Researcher: The target is dihydrodipicolinate reductase from Alphaproteobacteria: MFLTAIIAAATLQSSGMDALLQYDLHVSAPSAEYTVSFHEDGTYSSDVGIHGTWEVVDGELCTTRSTGEHACEALMDVPAEAGTSWTGTNTAGEEVTFTLVER

The starting nanobody, numbered sequentially along the chain, is: QVQLQESGGGLVQAGGSLRLSCAKSGRKVYILSMGWFRQAPGKEREFVAAIRSIGGSTNYADSVKGRFTILRDKGMNTAYLQMNSLEPEDTAVYYCAAAKVFTVSREKYDFWGQGTQVTVSS

Modelled complex:
Amino acid sequence: MFLTAIIAAATLQSSGMDALLQYDLHVSAPSAEYTVSFHEDGTYSSDVGIHGTWEVVDGELCTTRSTGEHACEALMDVPAEAGTSWTGTNTAGEEVTFTLVER
Amino acid sequence: QVQLQESGGGLVQAGGSLRLSCAKSGRKVYILSMGWFRQAPGKEREFVAAIRSIGGSTNYADSVKGRFTILRDKGMNTAYLQMNSLEPEDTAVYYCAAAKVFTVSREKYDFWGQGTQVTVSS
């Protein structure tokens, strides 16, 4: 099932992007589970083949998937440490759990 | 729109020191690189120094290594260039630059200041 904008649903502030550049982001929802890596060259990738580009503007993490889908979500400032976890809601109304994991 | 404003340029004698500052303002864009470039009359704009957001590692052009130090605040809102042991060949307009990716390549810098003149007299 397509989880559009799940990666961008993280509520991290711009300083929270430091965390995403040091740790991988584990994404878990009833319909899907995968891990995303954000890279300093402005790209992101995942263990399920989802990839694209990212930027942070005015406290929002914006992603553009290689297939063209674009989404922005507010960033929340979180501790940059493995195990840090928070939740959001995807476009299907499912609760999504985000967890920072070691690379 | 992101704005970069340099300050601290001027006239200095050979062997002297000068500290440049660059302040980022306007739209809040996450910056992975801040850097300094310079352009002497009749020459191309050339890389001087860059500092990485994550971890703060630095890169320098060979011509300034050991004499110049790039610094930044943790939020990447301000960068500095400490220039020691200045030589007449360091005379140039110095430009602050910022990029949404980590890079030392001039072409990948997204935002530029207007430049500040540094003149090193013998």

Modeller: Every structure and outcome here is a computed prediction, not a laboratory measurement.

Researcher: What happens if the binder takes R to N at position 27, in CDR1, and R to Y at position 52, in CDR2?

Modeller: The mutant is predicted to weaken binding greatly, and has no reliable placement on the target. R27 lies against target V57 and forms a salt bridge with D58, while R52 pairs with target E40. Neutral replacements cannot form those bridges, which may explain the loss.

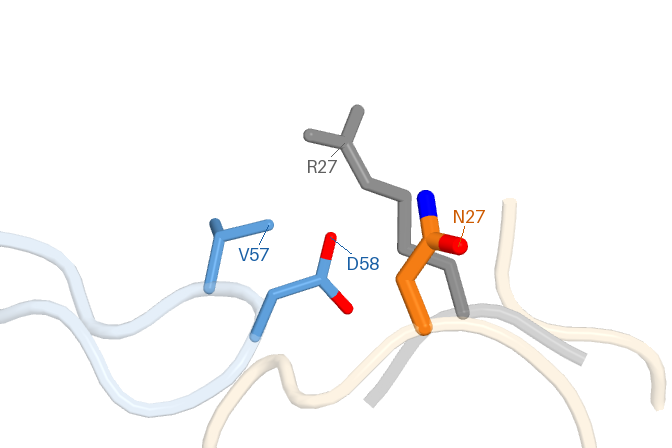
R to N at position 27 on the earlier pose near target V57 and D58, with the old side chain gray, the new one orange and target residues blue. Here and below, any dashes link polar atoms that lie close in one sampled model; the description keeps to bonds found in a majority of the models.

Researcher: What about F to R at position 102, in CDR3?

Modeller: Predicted binding is improved, making this the best design so far. F102 has only a backbone hydrogen bond with target E40. Arginine keeps it, rests against E40 and adds a salt bridge, so positive charge seems to suit this acidic spot.

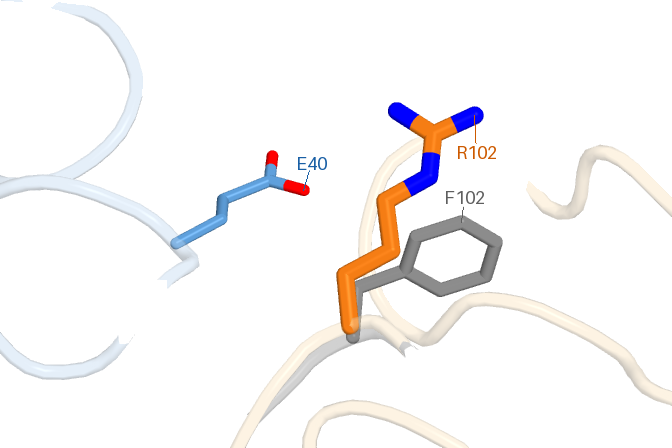
F to R at position 102, with target E40.

Researcher: And adding S to G at position 53, in CDR2, with K to Q at position 108, in CDR3?

Modeller: This is computed to be highly favorable, and both mutations carry forward. S53 grazes target D18, G53 grazes E40, and neither residue at 108 makes steady contact. The binder's I54 gains a backbone hydrogen bond to E40, while R52 loses its bridge there. Glycine may let the loop settle differently, but neither mutation is isolated.

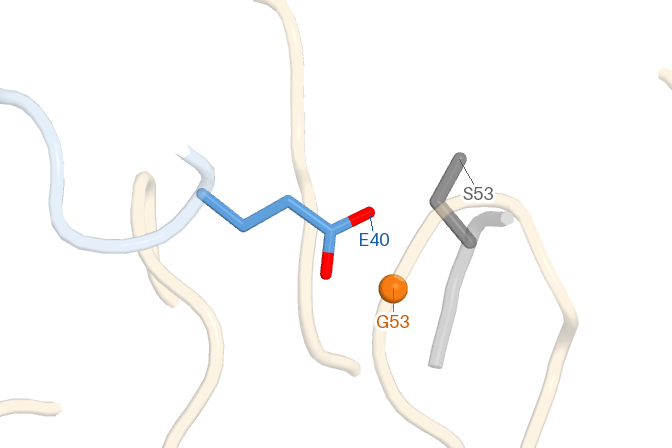
S to G at position 53 near target E40, with the old binder laid onto the new pose.

Researcher: How do R to Q at position 27 and Y to G at position 30, both in CDR1, fare?

Modeller: They score far below the best design so far, with no dependable pose. Y30 nestles against target S14, M17, L21, W54 and V56, hydrogen bonds to D18 and pairs its backbone with V56. Glycine removes the ring covering that largely hydrophobic patch, and glutamine removes the charge facing D58. Either could be costly.

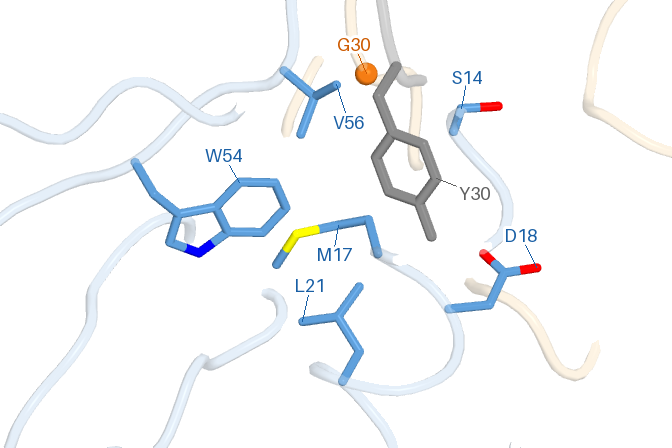
Y to G at position 30 on the earlier pose, with target S14, M17, D18, L21, W54 and V56.

Researcher: Suppose we take L to I at position 32, in CDR1, and I to T at position 54, in CDR2.

Modeller: Predicted binding is reduced. I32 keeps leucine's contacts with target E40 and W54 but misses L21. T54 keeps L21 and the backbone bond to E40, and adds a hydrogen bond to E40, but gives up D18 and Q22. Binder Y30 also leaves S14. The new polar bond apparently does not repay the thinner packing.

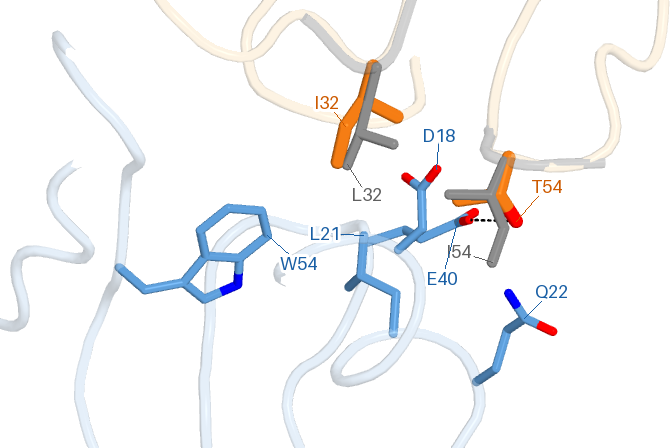
I to T at position 54 and L to I at position 32, with target D18, L21, Q22, E40 and W54.

Researcher: What do K to S at position 28 and V to M at position 29 do in CDR1?

Modeller: They are predicted to be very damaging, leaving the pose uncertain. K28 hydrogen bonds to target D58 through its backbone, and V29 leans on V57. Serine could in principle keep those bonds, so the longer methionine may fit poorly, though the two effects cannot be separated.

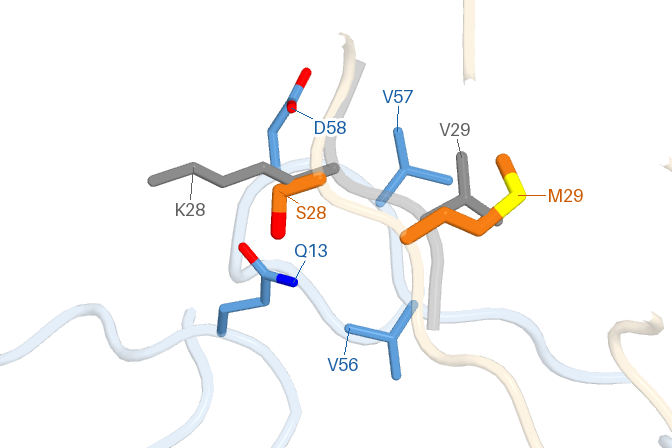
K to S at position 28 and V to M at position 29, with target Q13, V56, V57 and D58.

Researcher: And G to I at position 53 with I to K at position 54, in CDR2?

Modeller: That pair is computed to be strongly unfavorable. I53 makes no steady contact. K54 forms a salt bridge with target D18 but abandons L21, Q22 and the backbone bond to E40. Binder R52 regains its bridge to E40, while L32 loses L21 and W54. The added charge pairs seem a poor trade for that hydrophobic contact.

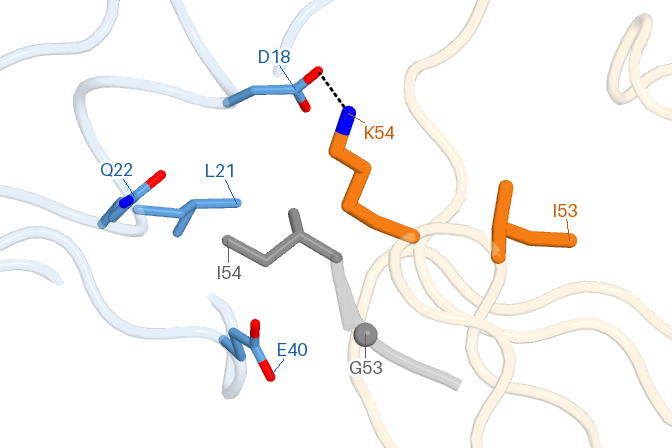
I to K at position 54 and G to I at position 53, with target D18, L21, Q22 and E40.

Researcher: What about L to H at position 32 with G to Y at position 53?

Modeller: Predicted binding is sharply reduced, and no trustworthy pose emerges. L32 sits against target L21, E40 and W54, and G53 just brushes E40. Histidine may be too polar for the first site, or tyrosine may crowd the second.

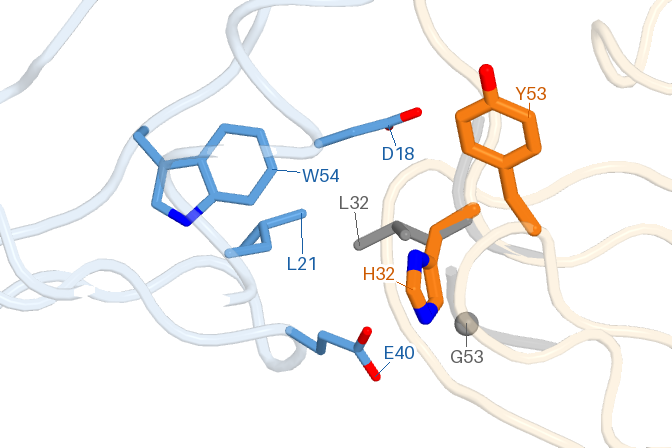
G to Y at position 53 and L to H at position 32 on the earlier pose, with target D18, L21, E40 and W54.

Researcher: How about R to Y at position 27 with V to E at position 101, in CDR3?

Modeller: The mutant scores far below the best design so far and cannot be placed with confidence. Tyrosine cannot reproduce R27's salt bridge with target D58. V101 rests on target D41, where glutamate would bring like charges together. Both changes plausibly work against this acidic surface.

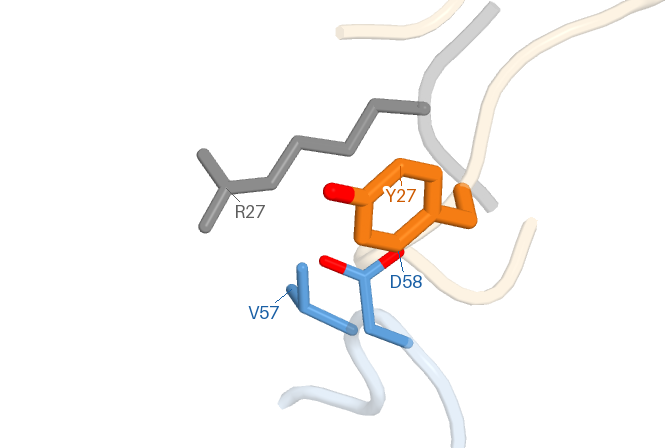
R to Y at position 27 on the earlier pose, with target V57 and D58.

Researcher: And K to N at position 28 with I to V at position 54?

Modeller: They are predicted to strengthen binding, and both join the best design so far. N28 keeps the backbone bonds to target D58, so lysine is not needed for them. V54, smaller but still hydrophobic, retains D18, L21, Q22 and the backbone bond to E40. Binder Y30 loses S14. These contacts do not explain the gain.

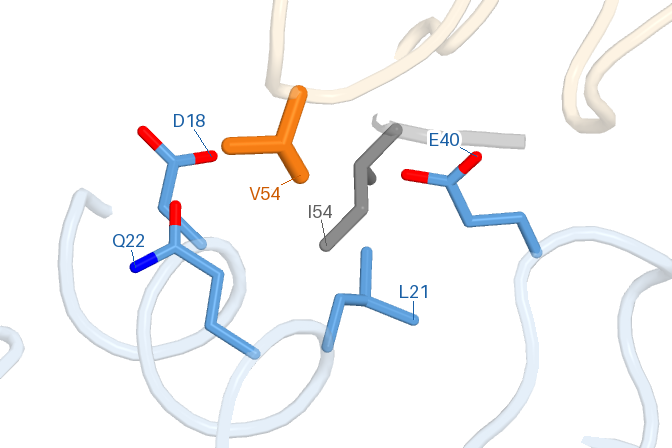
I to V at position 54, with target D18, L21, Q22 and E40.

Researcher: What does V to W at position 101 do alone?

Modeller: It is predicted to weaken binding substantially. Valine touches only target D41, whereas tryptophan also reaches G42, W54 and E55. The wider contact does not account for the drop; perhaps the bulky ring is awkward for CDR3 to accommodate.

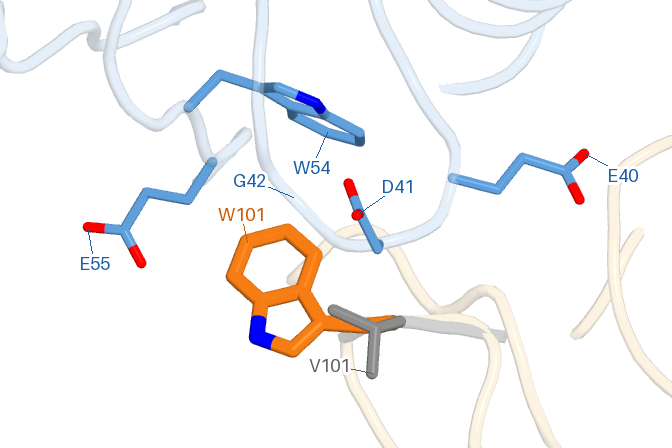
V to W at position 101, with target E40, D41, G42, W54 and E55.

Researcher: What if V to W at position 101 comes with V to E at position 104, also in CDR3?

Modeller: This is computed to be very unfavorable. W101 meets target D41 and G42, and position 104 has no steady contact either way. Binder R52 gains a bridge to E40 and K100 settles against E55, but V29 loses V57, and L32 loses L21 and W54. CDR1's hydrophobic grip appears to loosen.

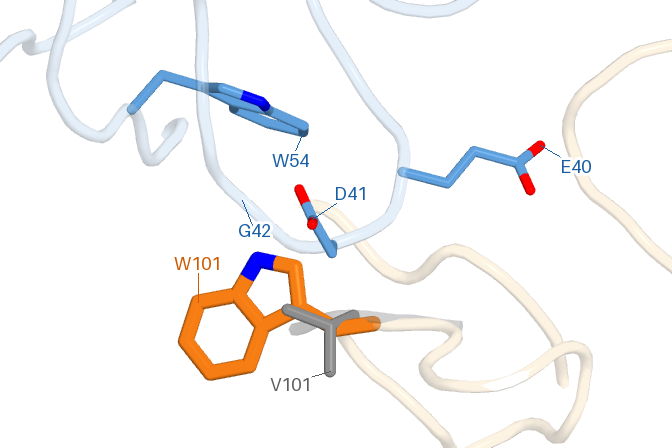
V to W at position 101, with target E40, D41, G42 and W54.

Researcher: And V to W at position 101 with A to S at position 99, in CDR3?

Modeller: Predicted binding is greatly reduced. Neither residue at 99 engages the target steadily. W101 lies against target D41 and G42, while binder R102 loses its packing against E40, hinting at a disturbed loop.

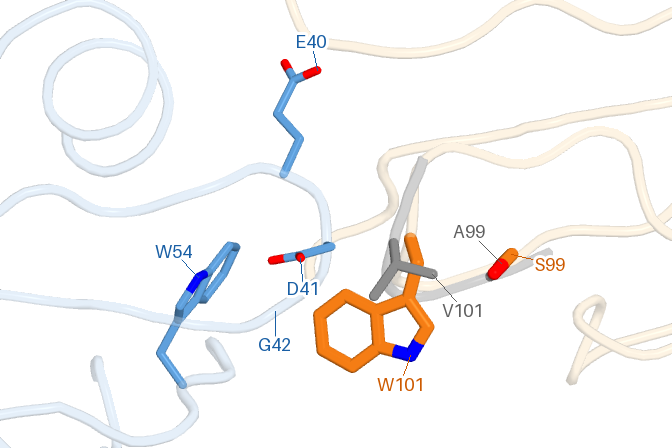
V to W at position 101 and A to S at position 99, with target E40, D41, G42 and W54.

Researcher: How does V to W at position 101 fare with R to P at position 106, in CDR3?

Modeller: It scores far below the best design so far. W101 contacts target D41, G42 and W54 and hydrogen bonds to the W54 backbone. Position 106 has no lasting contact before or after, so the contacts leave the loss unexplained.

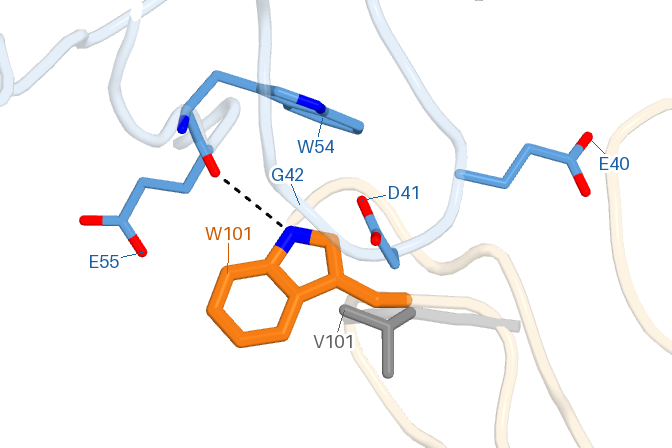
V to W at position 101, with target E40, D41, G42, W54 and E55.

Researcher: And V to W at position 101 with G to N at position 55, in CDR2?

Modeller: The pair is predicted to be damaging, though less so than tryptophan alone. W101 again touches target D41, G42 and W54, with the bond to W54's backbone. Neither residue at binder position 55 makes steady contact, but the binder's K74 gains a salt bridge with D18, which may soften the loss.

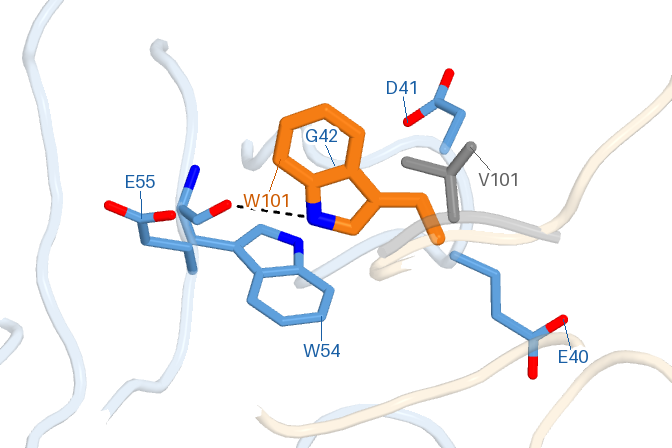
V to W at position 101, with target E40, D41, G42, W54 and E55.

Researcher: What about I to T at position 31, in CDR1?

Modeller: Predicted binding is severely reduced, and the pose becomes unreliable. I31 has no steady target contact, so no lost interaction explains this. Its hydrophobic side chain may support the loop that presents Y30 and L32.

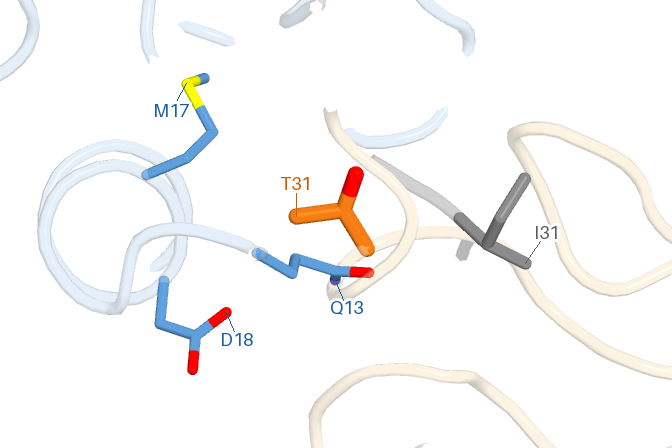
I to T at position 31 on the earlier pose, with target Q13, M17 and D18.

Researcher: And L to I at position 32 with G to K at position 53?

Modeller: Predicted binding is essentially unchanged, so neither mutation is kept. Here I32 retains leucine's contacts with target L21, E40 and W54. K53 trades glycine's slight touch on E40 for a salt bridge with D18. Binder Y30 regains S14, but V54 loses its backbone bond to E40, so gains and losses may cancel.

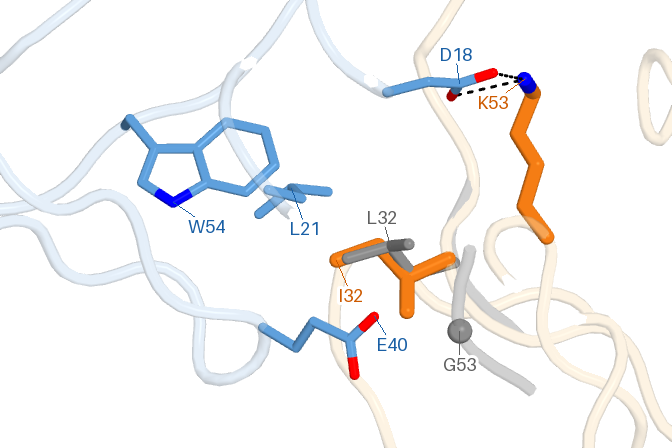
L to I at position 32 and G to K at position 53, with target D18, L21, E40 and W54.

Researcher: Which design is best overall?

Modeller: The one carrying N28, G53, V54, R102 and Q108. It scores far above the start, with a confidently predicted interface: QVQLQESGGGLVQAGGSLRLSCAKSGRNVYILSMGWFRQAPGKEREFVAAIRGVGGSTNYADSVKGRFTILRDKGMNTAYLQMNSLEPEDTAVYYCAAAKVRTVSREQYDFWGQGTQVTVSS

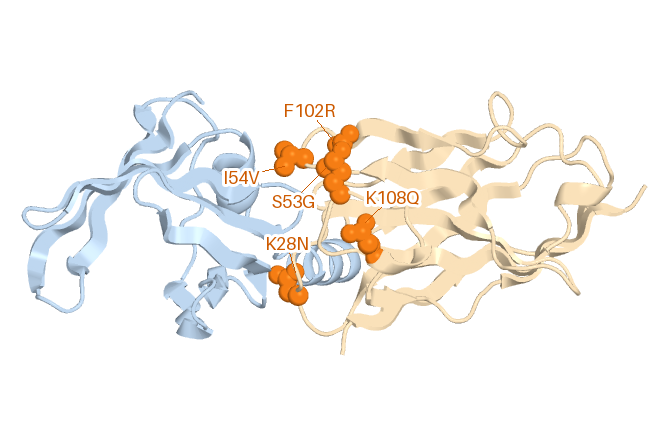
The final complex, with the target pale blue, the binder pale orange and side chains that differ from the start as orange spheres.

Researcher: What does this target want from a binder?

Modeller: The predictions favor hydrophobic contact bordered by positive charge. The binder's aromatic Y30 and aliphatic L32 and V54 cover the patch around target M17, L21 and W54, while V29 meets V57. Backbone hydrogen bonds run from binder positions 28, 30, 54 and 102 to target D58, V56 and E40. Binder R27, K100 and R102 pair with target D58, E55 and E40, and only R102's benefit is shown in isolation.

They also favor a compact valine at 101, isoleucine at 31 and glycine at 53, although lysine there is tolerated alongside I32. They disfavor tryptophan at 101, threonine at 31 and, on the evidence of paired mutations, removing R27's charge, losing Y30's ring or trading hydrophobic packing for extra polar bonds.